Client: The target is a bacterial four helix bundle protein, and its sequence, possibly one domain of a longer protein, is: MSEAKLDVIVKAINLMEYTMTITSNRKRYPVKHLTLVKRIQNRCMDIYEYLLDANRLKLDTSKSERQELQTKAISCCDKLSCYVELSMKLNLIGSDTVGYWQKQINDVKYMSIAWRSKDKER
The binder is a nanobody of 116 residues, and the starting design is: EVQLVESGGGLVQAGGSLRLSCAASGSISSIYLTGWYRQAPGKQRVVVASISSTGITVYSNSVKGRFTISRDNAKNTVYLQMNSLKPEDTAVYYCWLILSSFKLYWGQGTQVTVSS

Predicted structure:
Amino acid sequence: MSEAKLDVIVKAINLMEYTMTITSNRKRYPVKHLTLVKRIQNRCMDIYEYLLDANRLKLDTSKSERQELQTKAISCCDKLSCYVELSMKLNLIGSDTVGYWQKQINDVKYMSIAWRSKDKER
Amino acid sequence: EVQLVESGGGLVQAGGSLRLSCAASGSISSIYLTGWYRQAPGKQRVVVASISSTGITVYSNSVKGRFTISRDNAKNTVYLQMNSLKPEDTAVYYCWLILSSFKLYWGQGTQVTVSS
């Protein structure tokens, strides 16, 4: 069994919980930034869903579709990272929050890259 | 609008078992994902297990093979069966629920203490 794919989905759930907590805080994200909040929340949900769907597909019969979903998850990580950086530039969150949030996003991203690379070897 | 109440925690010897329950009440719409976190003193919360609306389960590597998450839709209750408990499992365990509306709810937590 691939421990990497189990860890990445757990990490995606951790990222989703953190993202929902931060972006639901009205003092950090007032109503005028609701469009940004929705984009952020949708991206973390997409990451989780793409990885979950990739995990449900069998490698021997759906390798290409599985790799496509892993790639979409990686792309969503990059988009989410950009929105986190934008949040800092808008003075909505501080550098410590950015650092922690970006670390969680990067953990998911690089574990997804590793999972996709392992699938290519098989 | 949604309340989650955990029960089943307590003190147990290493190697023992506990079954946690999480009862959900209130205006429960479509559930996206539900599960359990744990938080040890001075540490951040970490996901232990989750179960989707279609029954798909995910476990952290530290508990896989020892813990089992399940649910009873008729009772709106989520369970965590914890076997082969270790001192490092000592934590406050919180159930959580994410609705399809992106609303996140947590319970108040139940203490699990595993002595050697």
């Amino acid at each position: 069994m691939s421990e990497a794919k189990l860890d990445v989905i757990v990490k995606a759930i951790n990222l989703m919980e953190y993202t929902m907590t931060i972006t639901s805080n009205r003092k950090r994200y007032p109503v005028k930034h609701l469009t940004l909040v929705k984009r952020i929340q949708n991206r973390c949900m997409d990451i989780y869903e793409y990885l979950l769907d990739a995990n449900r597909l069998k490698l021997d019969t759906s390798k290409s579709e599985r790799q496509e979903l892993q790639t979409k998850a990686i792309s969503c990580c990059d988009k989410l990272s950009c929105y986190v950086e934008l949040s800092m530039k808008l003075n909505l969150i501080g550098s410590d929050t950015v650092g922690y949030w970006q670390k969680q996003i990067n953990d998911v991203k690089y574990m997804s890259i590793a999972w996709r690379s392992k699938d290519k070897e098989r | 609008e949604v309340q989650l109440v955990e029960s089943g925690g307590g003190l147990v010897q290493a190697g023992g078992s506990l079954r946690l329950s999480c009862a959900a009440s209130g205006s429960i719409s479509s559930i996206y994902l539900t599960g359990w976190y744990r938080q040890a003193p001075g540490k951040q919360r970490v996901v232990v297990a989750s179960i989707s609306s279609t029954g798909i389960t995910v476990y952290s590597n530290s508990v896989k093979g020892r813990f089992t998450i399940s649910r009873d839709n008729a009772k709106n209750t989520v369970y965590l069966q914890m076997n082969s408990l270790k001192p490092e499992d000592t934590a406050v365990y919180y159930c959580w629920l994410i609705l399809s509306s992106f609303k996140l709810y947590w319970g108040q937590g139940t203490q699990v203490t595993v002595s050697s």
How does that design sit on the target?

Consultant: Mostly on helices, in a groove rich in nonpolar side chains. I number both chains sequentially from the first residue shown. In the nanobody's first loop, CDR1, Tyr32 lies against the target's Met45, Tyr48 and Glu49 and hydrogen-bonds Glu49, while Leu33 rests on Tyr48. In CDR2, Val58 covers the target's Ile9 and Ile13, and Ile56 meets Arg56. In CDR3, Trp96 sits against Ile13 and Phe102 against Met20 and Met45. The framework helps too: binder Val47 contacts Ile13 and Asn14, and its backbone hydrogen-bonds Asn14.

Client: How firm is all this?

Consultant: It is modelling throughout. The poses, the contacts and every verdict on binding are computed, and no assay stands behind them. Whether any of these designs really binds is unknown.

Client: Then the first round, in CDR1. Gain, loss or no change from leucine 33 to valine?

Consultant: A predicted gain, so valine 33 enters the reference. The contacts don't explain it. Leu33 lay against the target's Tyr48, whereas the smaller Val33 only grazes Met16 and Tyr48. Elsewhere, binder Tyr37 gains a hydrogen bond to Asn14, but Val47 loses its backbone hydrogen bond to that same residue, and Gln44 loses its packing against Tyr100.

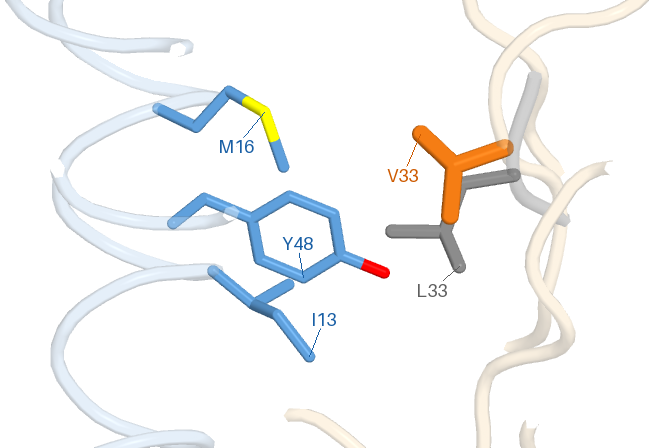
Leucine 33 to valine in close-up, with the old side chain gray, the new one orange, and the target's Ile13, Met16 and Tyr48 blue. Each close-up shows one of several predicted models, with close polar atoms joined by dashes; the text goes by what most predictions agree on, which may be fewer bonds.

Client: Next, CDR3, where Leu104 touches the target's Met20. Is binding to the target diminished in the leucine 104 to phenylalanine variant?

Consultant: Yes, it is predicted to be diminished, and leucine stays. The model doesn't settle on a pose it can trust, so there are no new contacts to compare. Phenylalanine is bulkier than leucine, and this version of the interface may not accommodate it.

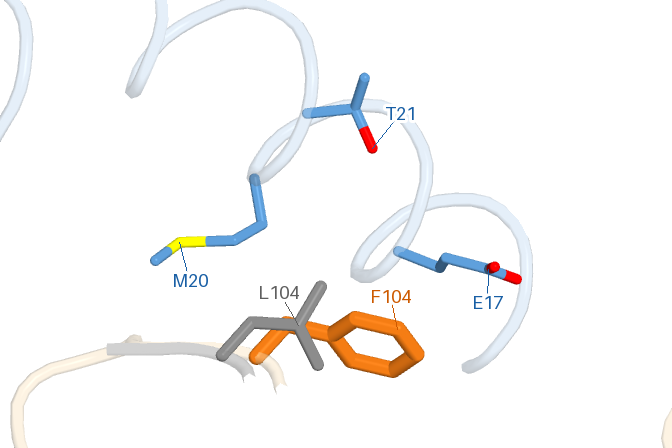
Leucine 104 to phenylalanine, shown with the target's Glu17, Met20 and Thr21.

Client: I'm planning to introduce three substitutions together: serine 52 to phenylalanine and tyrosine 59 to phenylalanine in CDR2, and phenylalanine 102 to methionine in CDR3. What happens to binding?

Consultant: Predicted binding falls sharply, and the reference is unchanged. In it, Ser52 lightly touches the target's Tyr48 and Leu52, Tyr59 lightly touches Leu6 and Val10, and Phe102 lies across Met20, Gln41, Asn42 and Met45. With all three replaced, no reliable pose emerges. The round can't say which substitution does the harm.

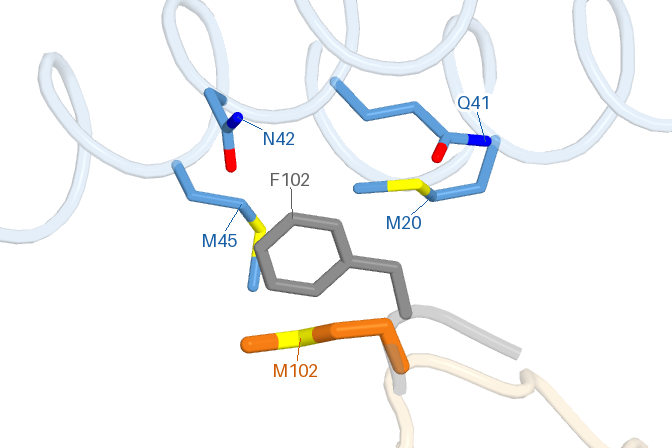
Phenylalanine 102 to methionine, with the variant laid onto the earlier design's pose beside the target's Met20, Gln41, Asn42 and Met45.

Client: Staying in CDR2: serine 50 to methionine, valine 58 to leucine and tyrosine 59 to methionine. Gain, loss or no change?

Consultant: A large predicted loss, so none is kept. Ser50 makes slight contact with the target's Ile13, Val58 covers Ile9 and Ile13, and Tyr59 brushes Leu6 and Val10. The modelled pose again can't be trusted. One possible reason is crowding, since methionine 50 and leucine 58 are both larger than what they replace, but the three aren't separated.

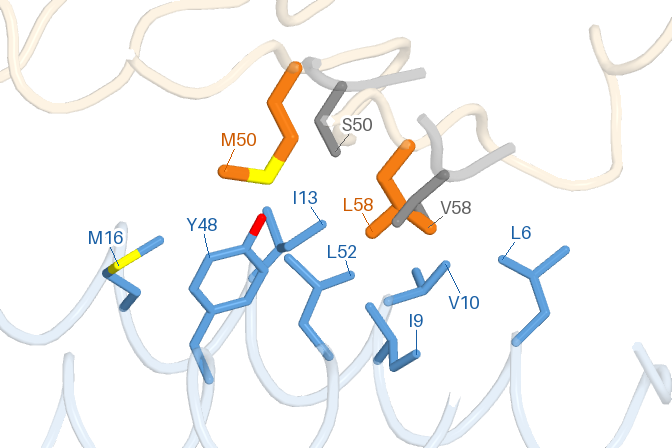
Valine 58 to leucine and serine 50 to methionine, near the target's Leu6, Ile9, Val10, Ile13, Met16, Tyr48 and Leu52.

Client: Back to CDR3, with serine 101 to lysine and phenylalanine 102 to leucine. Is binding diminished in that variant?

Consultant: No, the prediction is essentially level, and the reference stays as it was. Residue 101 has no steady contact with the target as serine or as lysine. Leu102 keeps Phe102's packing against Met20, Gln41 and Met45 and gives up only Asn42. One nonpolar side chain replacing another may be why so little changes.

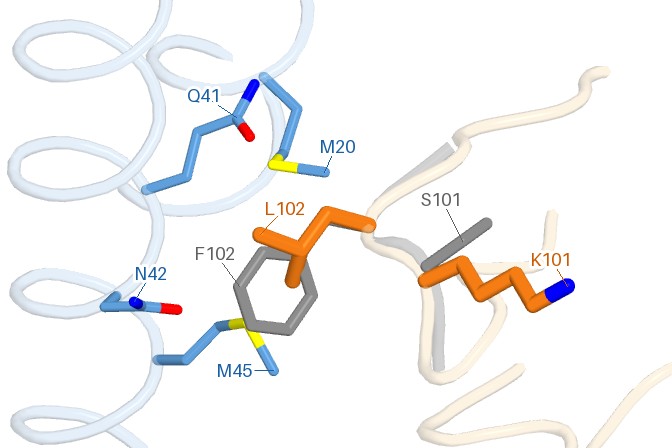
Phenylalanine 102 to leucine and serine 101 to lysine, with the target's Met20, Gln41, Asn42 and Met45.

Client: I'm planning to introduce valine 33 to threonine, phenylalanine 102 to arginine and leucine 104 to phenylalanine, all at once. What happens to binding?

Consultant: Predicted binding increases, and all three join the reference. The pose shifts. Thr33 now packs against the target's Tyr48 and hydrogen-bonds it. Arg102 hydrogen-bonds Asn42, through both its side chain and its backbone, packs against Met45, and forms salt bridges with Asp46 and Glu49. Phe104 reaches Met16, Met20 and Met45. A positive charge facing two acidic residues probably helps, though credit can't be divided among the three. Phenylalanine 104 was predicted to weaken binding when it came alone, so its surroundings seem to matter.

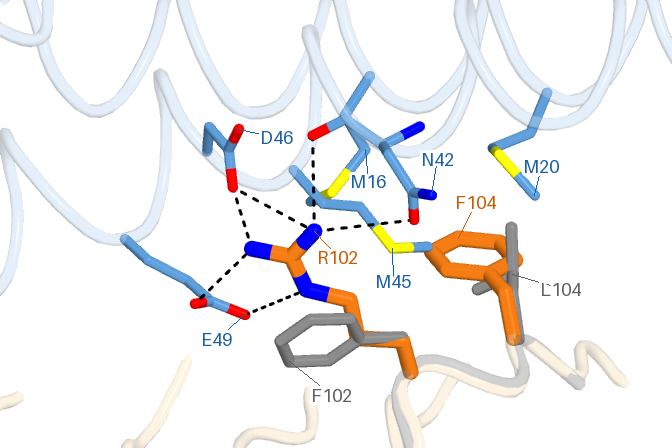
Phenylalanine 102 to arginine and leucine 104 to phenylalanine, with the old binder laid onto the new pose, near the target's Met16, Met20, Asn42, Met45, Asp46 and Glu49.

Client: From that reference, arginine 102 to leucine with phenylalanine 104 to tyrosine. Gain, loss or no change?

Consultant: A large predicted loss, so Arg102 and Phe104 remain. Leu102 keeps only the packing on the target's Met45; the hydrogen bonds to Asn42 and the salt bridges with Asp46 and Glu49 disappear. Tyr104 does pick up hydrogen bonds to Glu17 and Thr21. Losing the charge at 102 is the likelier cause, but this pair alone doesn't prove it.

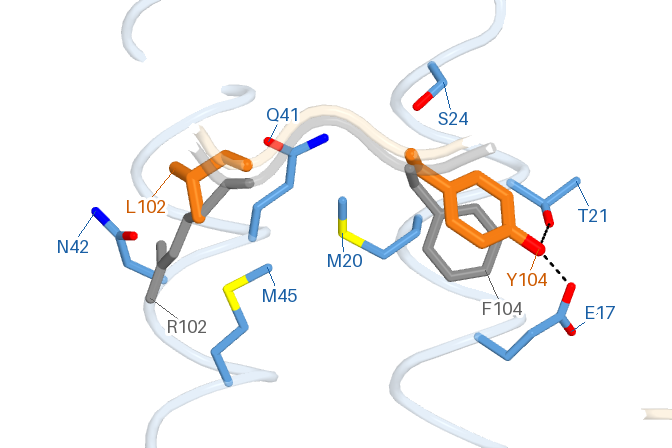
Phenylalanine 104 to tyrosine and arginine 102 to leucine, with the old binder laid onto the new pose, near the target's Glu17, Met20, Thr21, Ser24, Gln41, Asn42 and Met45.

Client: Now serine 52 to arginine together with phenylalanine 104 to tyrosine. Is binding to the target diminished?

Consultant: Yes, diminished by the model's estimate, and neither is carried forward. Arg52 packs against the target's Tyr48 and Leu52, where Ser52 only grazed Leu52. Tyr104 again hydrogen-bonds Glu17 and Thr21. But Thr33 loses both its packing and its hydrogen bond to Tyr48. Perhaps the larger side chain at 52 disturbs its neighbours; the pairing leaves that open.

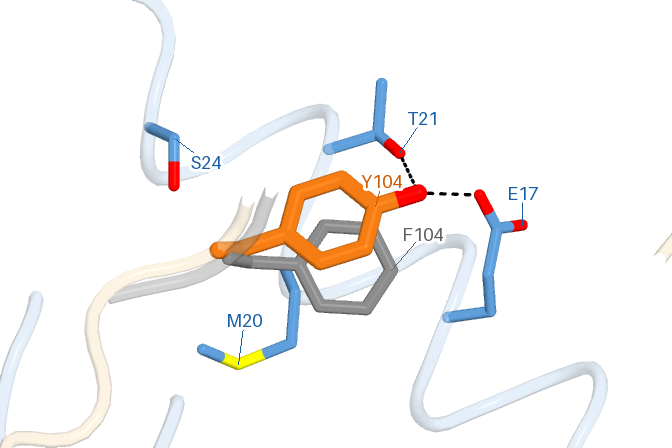
Phenylalanine 104 to tyrosine, with the old binder laid onto the new pose, beside the target's Glu17, Met20, Thr21 and Ser24.

Client: I'm planning to introduce threonine 33 to leucine and serine 53 to glycine. What happens to binding?

Consultant: It is predicted to increase, and both enter the reference. The pose shifts again. Leu33 now packs against the target's Ile13, Met16 and Tyr48, where Thr33 had only Tyr48. Residue 53, in CDR2, has no steady contact before or after. Tyr32 regains its hydrogen bond to Glu49, while Arg102 loses its bond to the backbone of Asn42. Leucine's larger nonpolar side chain plausibly suits this greasy spot, but glycine's share is unknown.

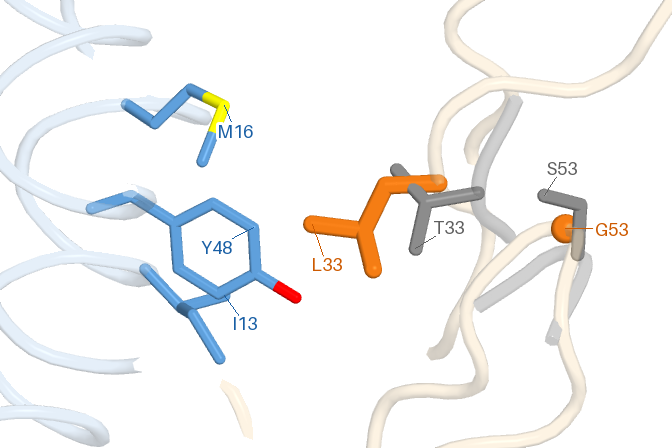
Threonine 33 to leucine and serine 53 to glycine, with the old binder laid onto the new pose, near the target's Ile13, Met16 and Tyr48.

Client: With leucine 33 and glycine 53 in place, take serine 52 to threonine plus arginine 102 to tyrosine. Gain, loss or no change?

Consultant: Loss, and a large one in the predictions, so the reference holds. In the current pose Arg102 hydrogen-bonds the target's Asn42 and packs against Met45; Tyr102 keeps only Met45. Residue 52 touches Tyr48 lightly either way. Leu33 also loses its contacts with Ile13 and Met16. The missing polar contact at 102 may be part of the reason.

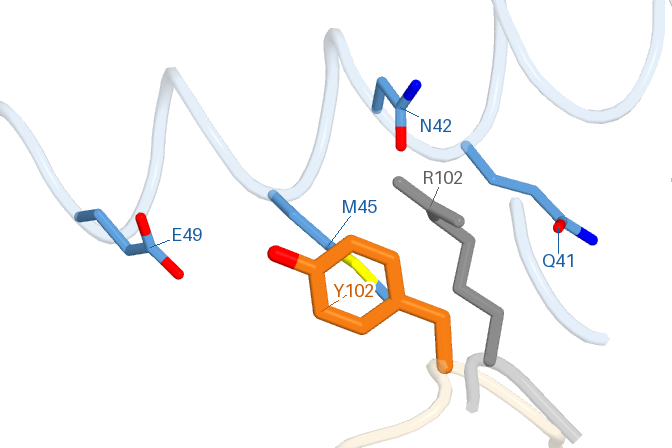
Arginine 102 to tyrosine, shown with the target's Gln41, Asn42, Met45 and Glu49.

Client: Tryptophan 96 to tyrosine and phenylalanine 104 to serine, both in CDR3. Is binding diminished in that variant?

Consultant: Yes, it is expected to be weaker, and both original residues stay. Trp96 packs against the target's Ile13 and Glu17, and Tyr96 makes no steady contact at all. Phe104 covers Met20 and Thr21, while Ser104 barely reaches Met20. Serine is small and polar, a poor substitute for an aromatic ring beside a methionine, though the two changes can't be weighed separately.

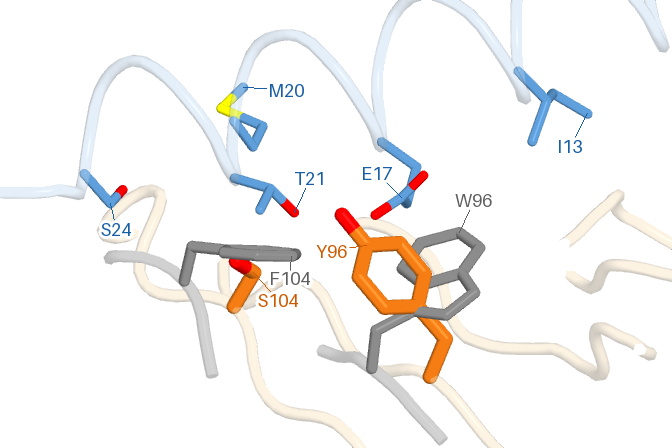
Phenylalanine 104 to serine and tryptophan 96 to tyrosine, with the target's Ile13, Glu17, Met20, Thr21 and Ser24.

Client: I'm planning to introduce tyrosine 32 to phenylalanine, serine 52 to arginine and phenylalanine 104 to valine. What happens to binding?

Consultant: Predicted binding decreases, and the reference is untouched. Phe32 keeps its packing against the target's Met16, Met45, Tyr48 and Glu49 but, without a hydroxyl, loses the hydrogen bond to Glu49. Arg52 gains a salt bridge with Glu49 and packs against Tyr48 and Leu52. Val104 keeps Met20 and gives up Thr21. The new salt bridge evidently doesn't make up for the rest, whichever substitution costs most.

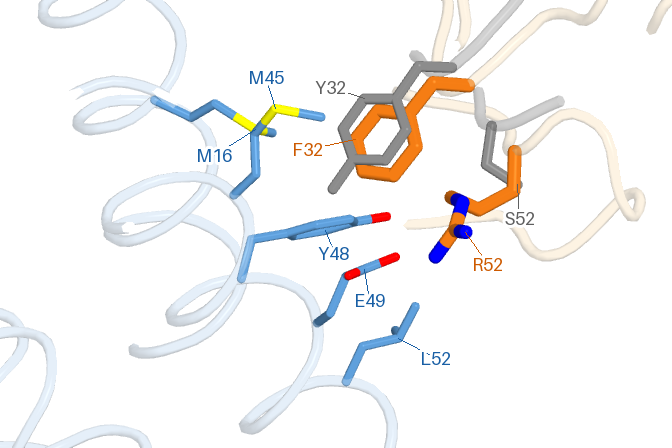
Tyrosine 32 to phenylalanine and serine 52 to arginine, near the target's Met16, Met45, Tyr48, Glu49 and Leu52.

Client: Valine 58 to isoleucine, arginine 102 to isoleucine and phenylalanine 104 to serine: gain, loss or no change?

Consultant: A predicted loss, so all three are dropped. Ile58 holds the target's Ile9 and Ile13 but loses Val10. Ile102 packs against Met20, Gln41 and Met45, yet can't replace Arg102's hydrogen bond to Asn42. Ser104 again keeps only a slight touch on Met20. Lost polar contact at 102 and lost bulk at 104 would both fit the result.

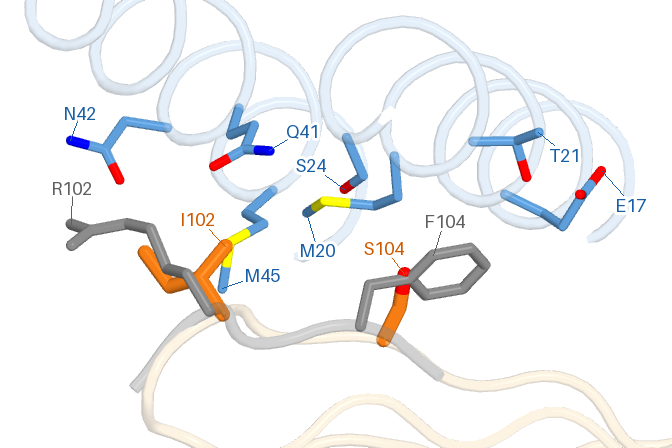
Arginine 102 to isoleucine and phenylalanine 104 to serine, with the target's Glu17, Met20, Thr21, Ser24, Gln41, Asn42 and Met45.

Client: Leucine 33 to valine, isoleucine 56 to valine and arginine 102 to tyrosine. Is binding to the target diminished?

Consultant: Yes, severely, according to the model, and the reference stands. Before the change, Leu33 packs against the target's Ile13, Met16 and Tyr48, Ile56 against Leu52, and Arg102 bonds Asn42. Afterwards there is no dependable pose, so the contacts can't explain the fall. Valine 33 did well in the starting design, but here it arrives with two other changes.

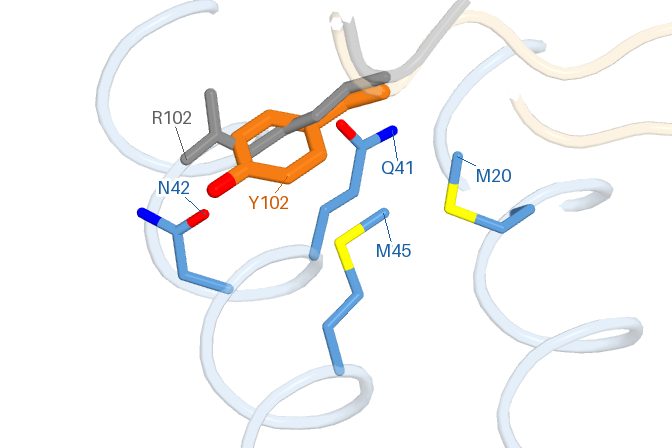
Arginine 102 to tyrosine, with the variant laid onto the earlier design's pose, near the target's Met20, Gln41, Asn42 and Met45.

Client: I'm planning to introduce leucine 33 to asparagine by itself. What happens to binding?

Consultant: It is predicted to drop sharply, and leucine stays. Asn33 keeps its contact with the target's Met16 but loses Ile13 and Tyr48. As a single substitution, this one is informative: a polar side chain probably fits poorly among these largely nonpolar neighbours.

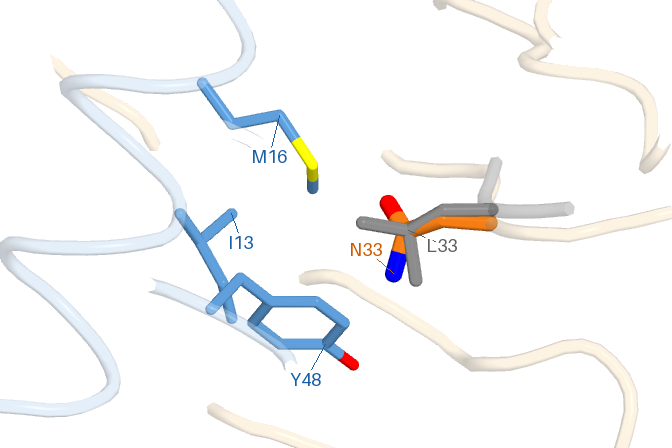
Leucine 33 to asparagine, beside the target's Ile13, Met16 and Tyr48.

Client: Phenylalanine 104 to tyrosine, also alone. Gain, loss or no change?

Consultant: No meaningful change is predicted, and phenylalanine remains in the reference. Tyr104 keeps the packing on the target's Met20 and Thr21, adds Glu17, and hydrogen-bonds both Glu17 and Thr21. Those extra bonds bring no predicted benefit, and the contacts don't say why. The result does hint that tyrosine 104 wasn't the main problem in the earlier pairs, though the reference has changed since.

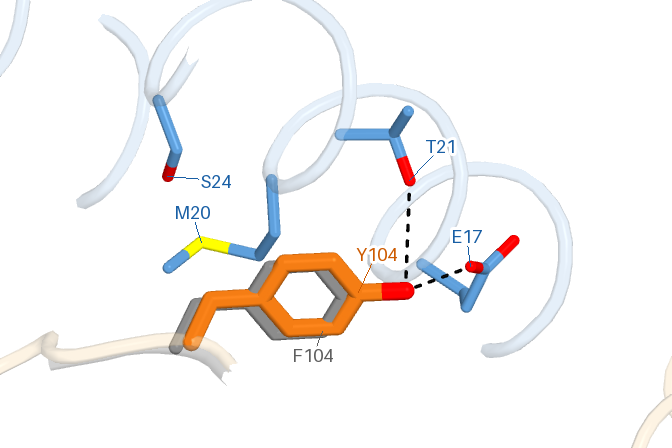
Phenylalanine 104 to tyrosine, with the target's Glu17, Met20, Thr21 and Ser24.

Client: Then tryptophan 96 to arginine, isoleucine 98 to valine and phenylalanine 104 to tryptophan. Is binding diminished in that variant?

Consultant: Yes, strongly, in the predictions, and none is adopted. Arg96 gains a salt bridge with the target's Glu17 but loses Ile13, while binder Arg45 loses its own salt bridge with Glu17. Val98 no longer reaches Met16 and Met20. Trp104 leaves Met20 and Thr21 for Ser24. Much nonpolar contact goes at once, which may outweigh one new charge pair.

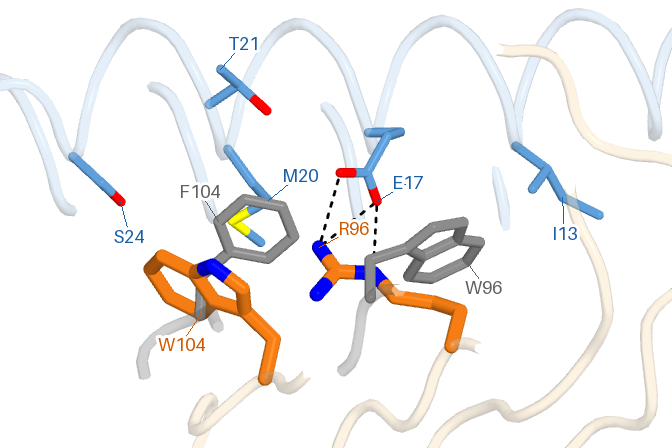
Phenylalanine 104 to tryptophan and tryptophan 96 to arginine, near the target's Ile13, Glu17, Met20, Thr21 and Ser24.

Client: Which design comes out on top overall?

Consultant: The reference set by the round with leucine 33 and glycine 53, predicted to bind far better than the start. It differs from the start by glycine 53, arginine 102 and phenylalanine 104; position 33 is back to leucine. Its sequence is: EVQLVESGGGLVQAGGSLRLSCAASGSISSIYLTGWYRQAPGKQRVVVASISGTGITVYSNSVKGRFTISRDNAKNTVYLQMNSLKPEDTAVYYCWLILSSRKFYWGQGTQVTVSS

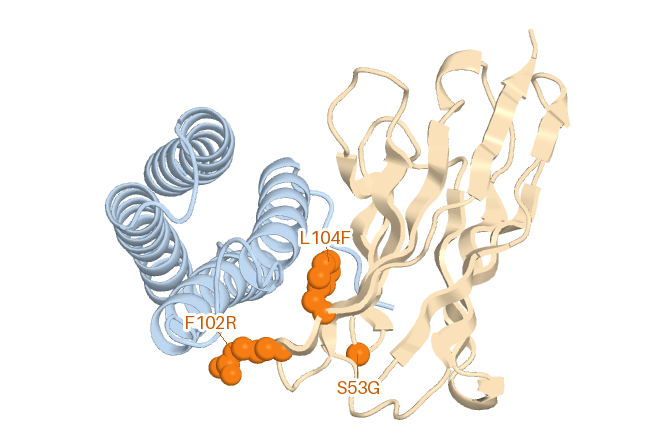
The whole final complex, target pale blue and binder pale orange, with the side chains that differ from the start as orange spheres.

Client: So what does this target want from a binder?

Consultant: The predictions favor a nonpolar core with a few well-placed polar contacts. At 33, they favor leucine against the target's Ile13, Met16 and Tyr48. Asparagine alone costs a great deal there; valine helped the starting design, so the best choice depends on the surroundings.

At 102, arginine looks best, bonding Asn42 and resting on Met45. Leucine, isoleucine and tyrosine all lost ground as replacements, though always alongside other changes. The salt bridges with Asp46 and Glu49 appeared in an earlier pose and aren't part of the final one.

At 104, an aromatic ring over Met20 and Thr21 is favored, with phenylalanine and tyrosine about equal. Serine, valine and tryptophan appeared only in losing combinations.

Client: And the positions around those?

Consultant: Keep Trp96 on Ile13 and Glu17, Ile98 on Met16 and Met20, and Val58 on Ile9, Val10 and Ile13. Keep Tyr32 too, for its packing and its hydrogen bond to Glu49. In the framework, Arg45 pairs with Glu17, and Val47 meets Ile13 and Asn14; neither was varied. The evidence for 96, 98, 58 and 32 comes only from combined substitutions, so hold it loosely.

What the predictions advise against is polar side chains in the nonpolar groove, and trading nonpolar contact for a lone new charge pair. Be wary of bulk at 50 and 52 as well: larger side chains there never appeared in a winning round, though they were never tested alone.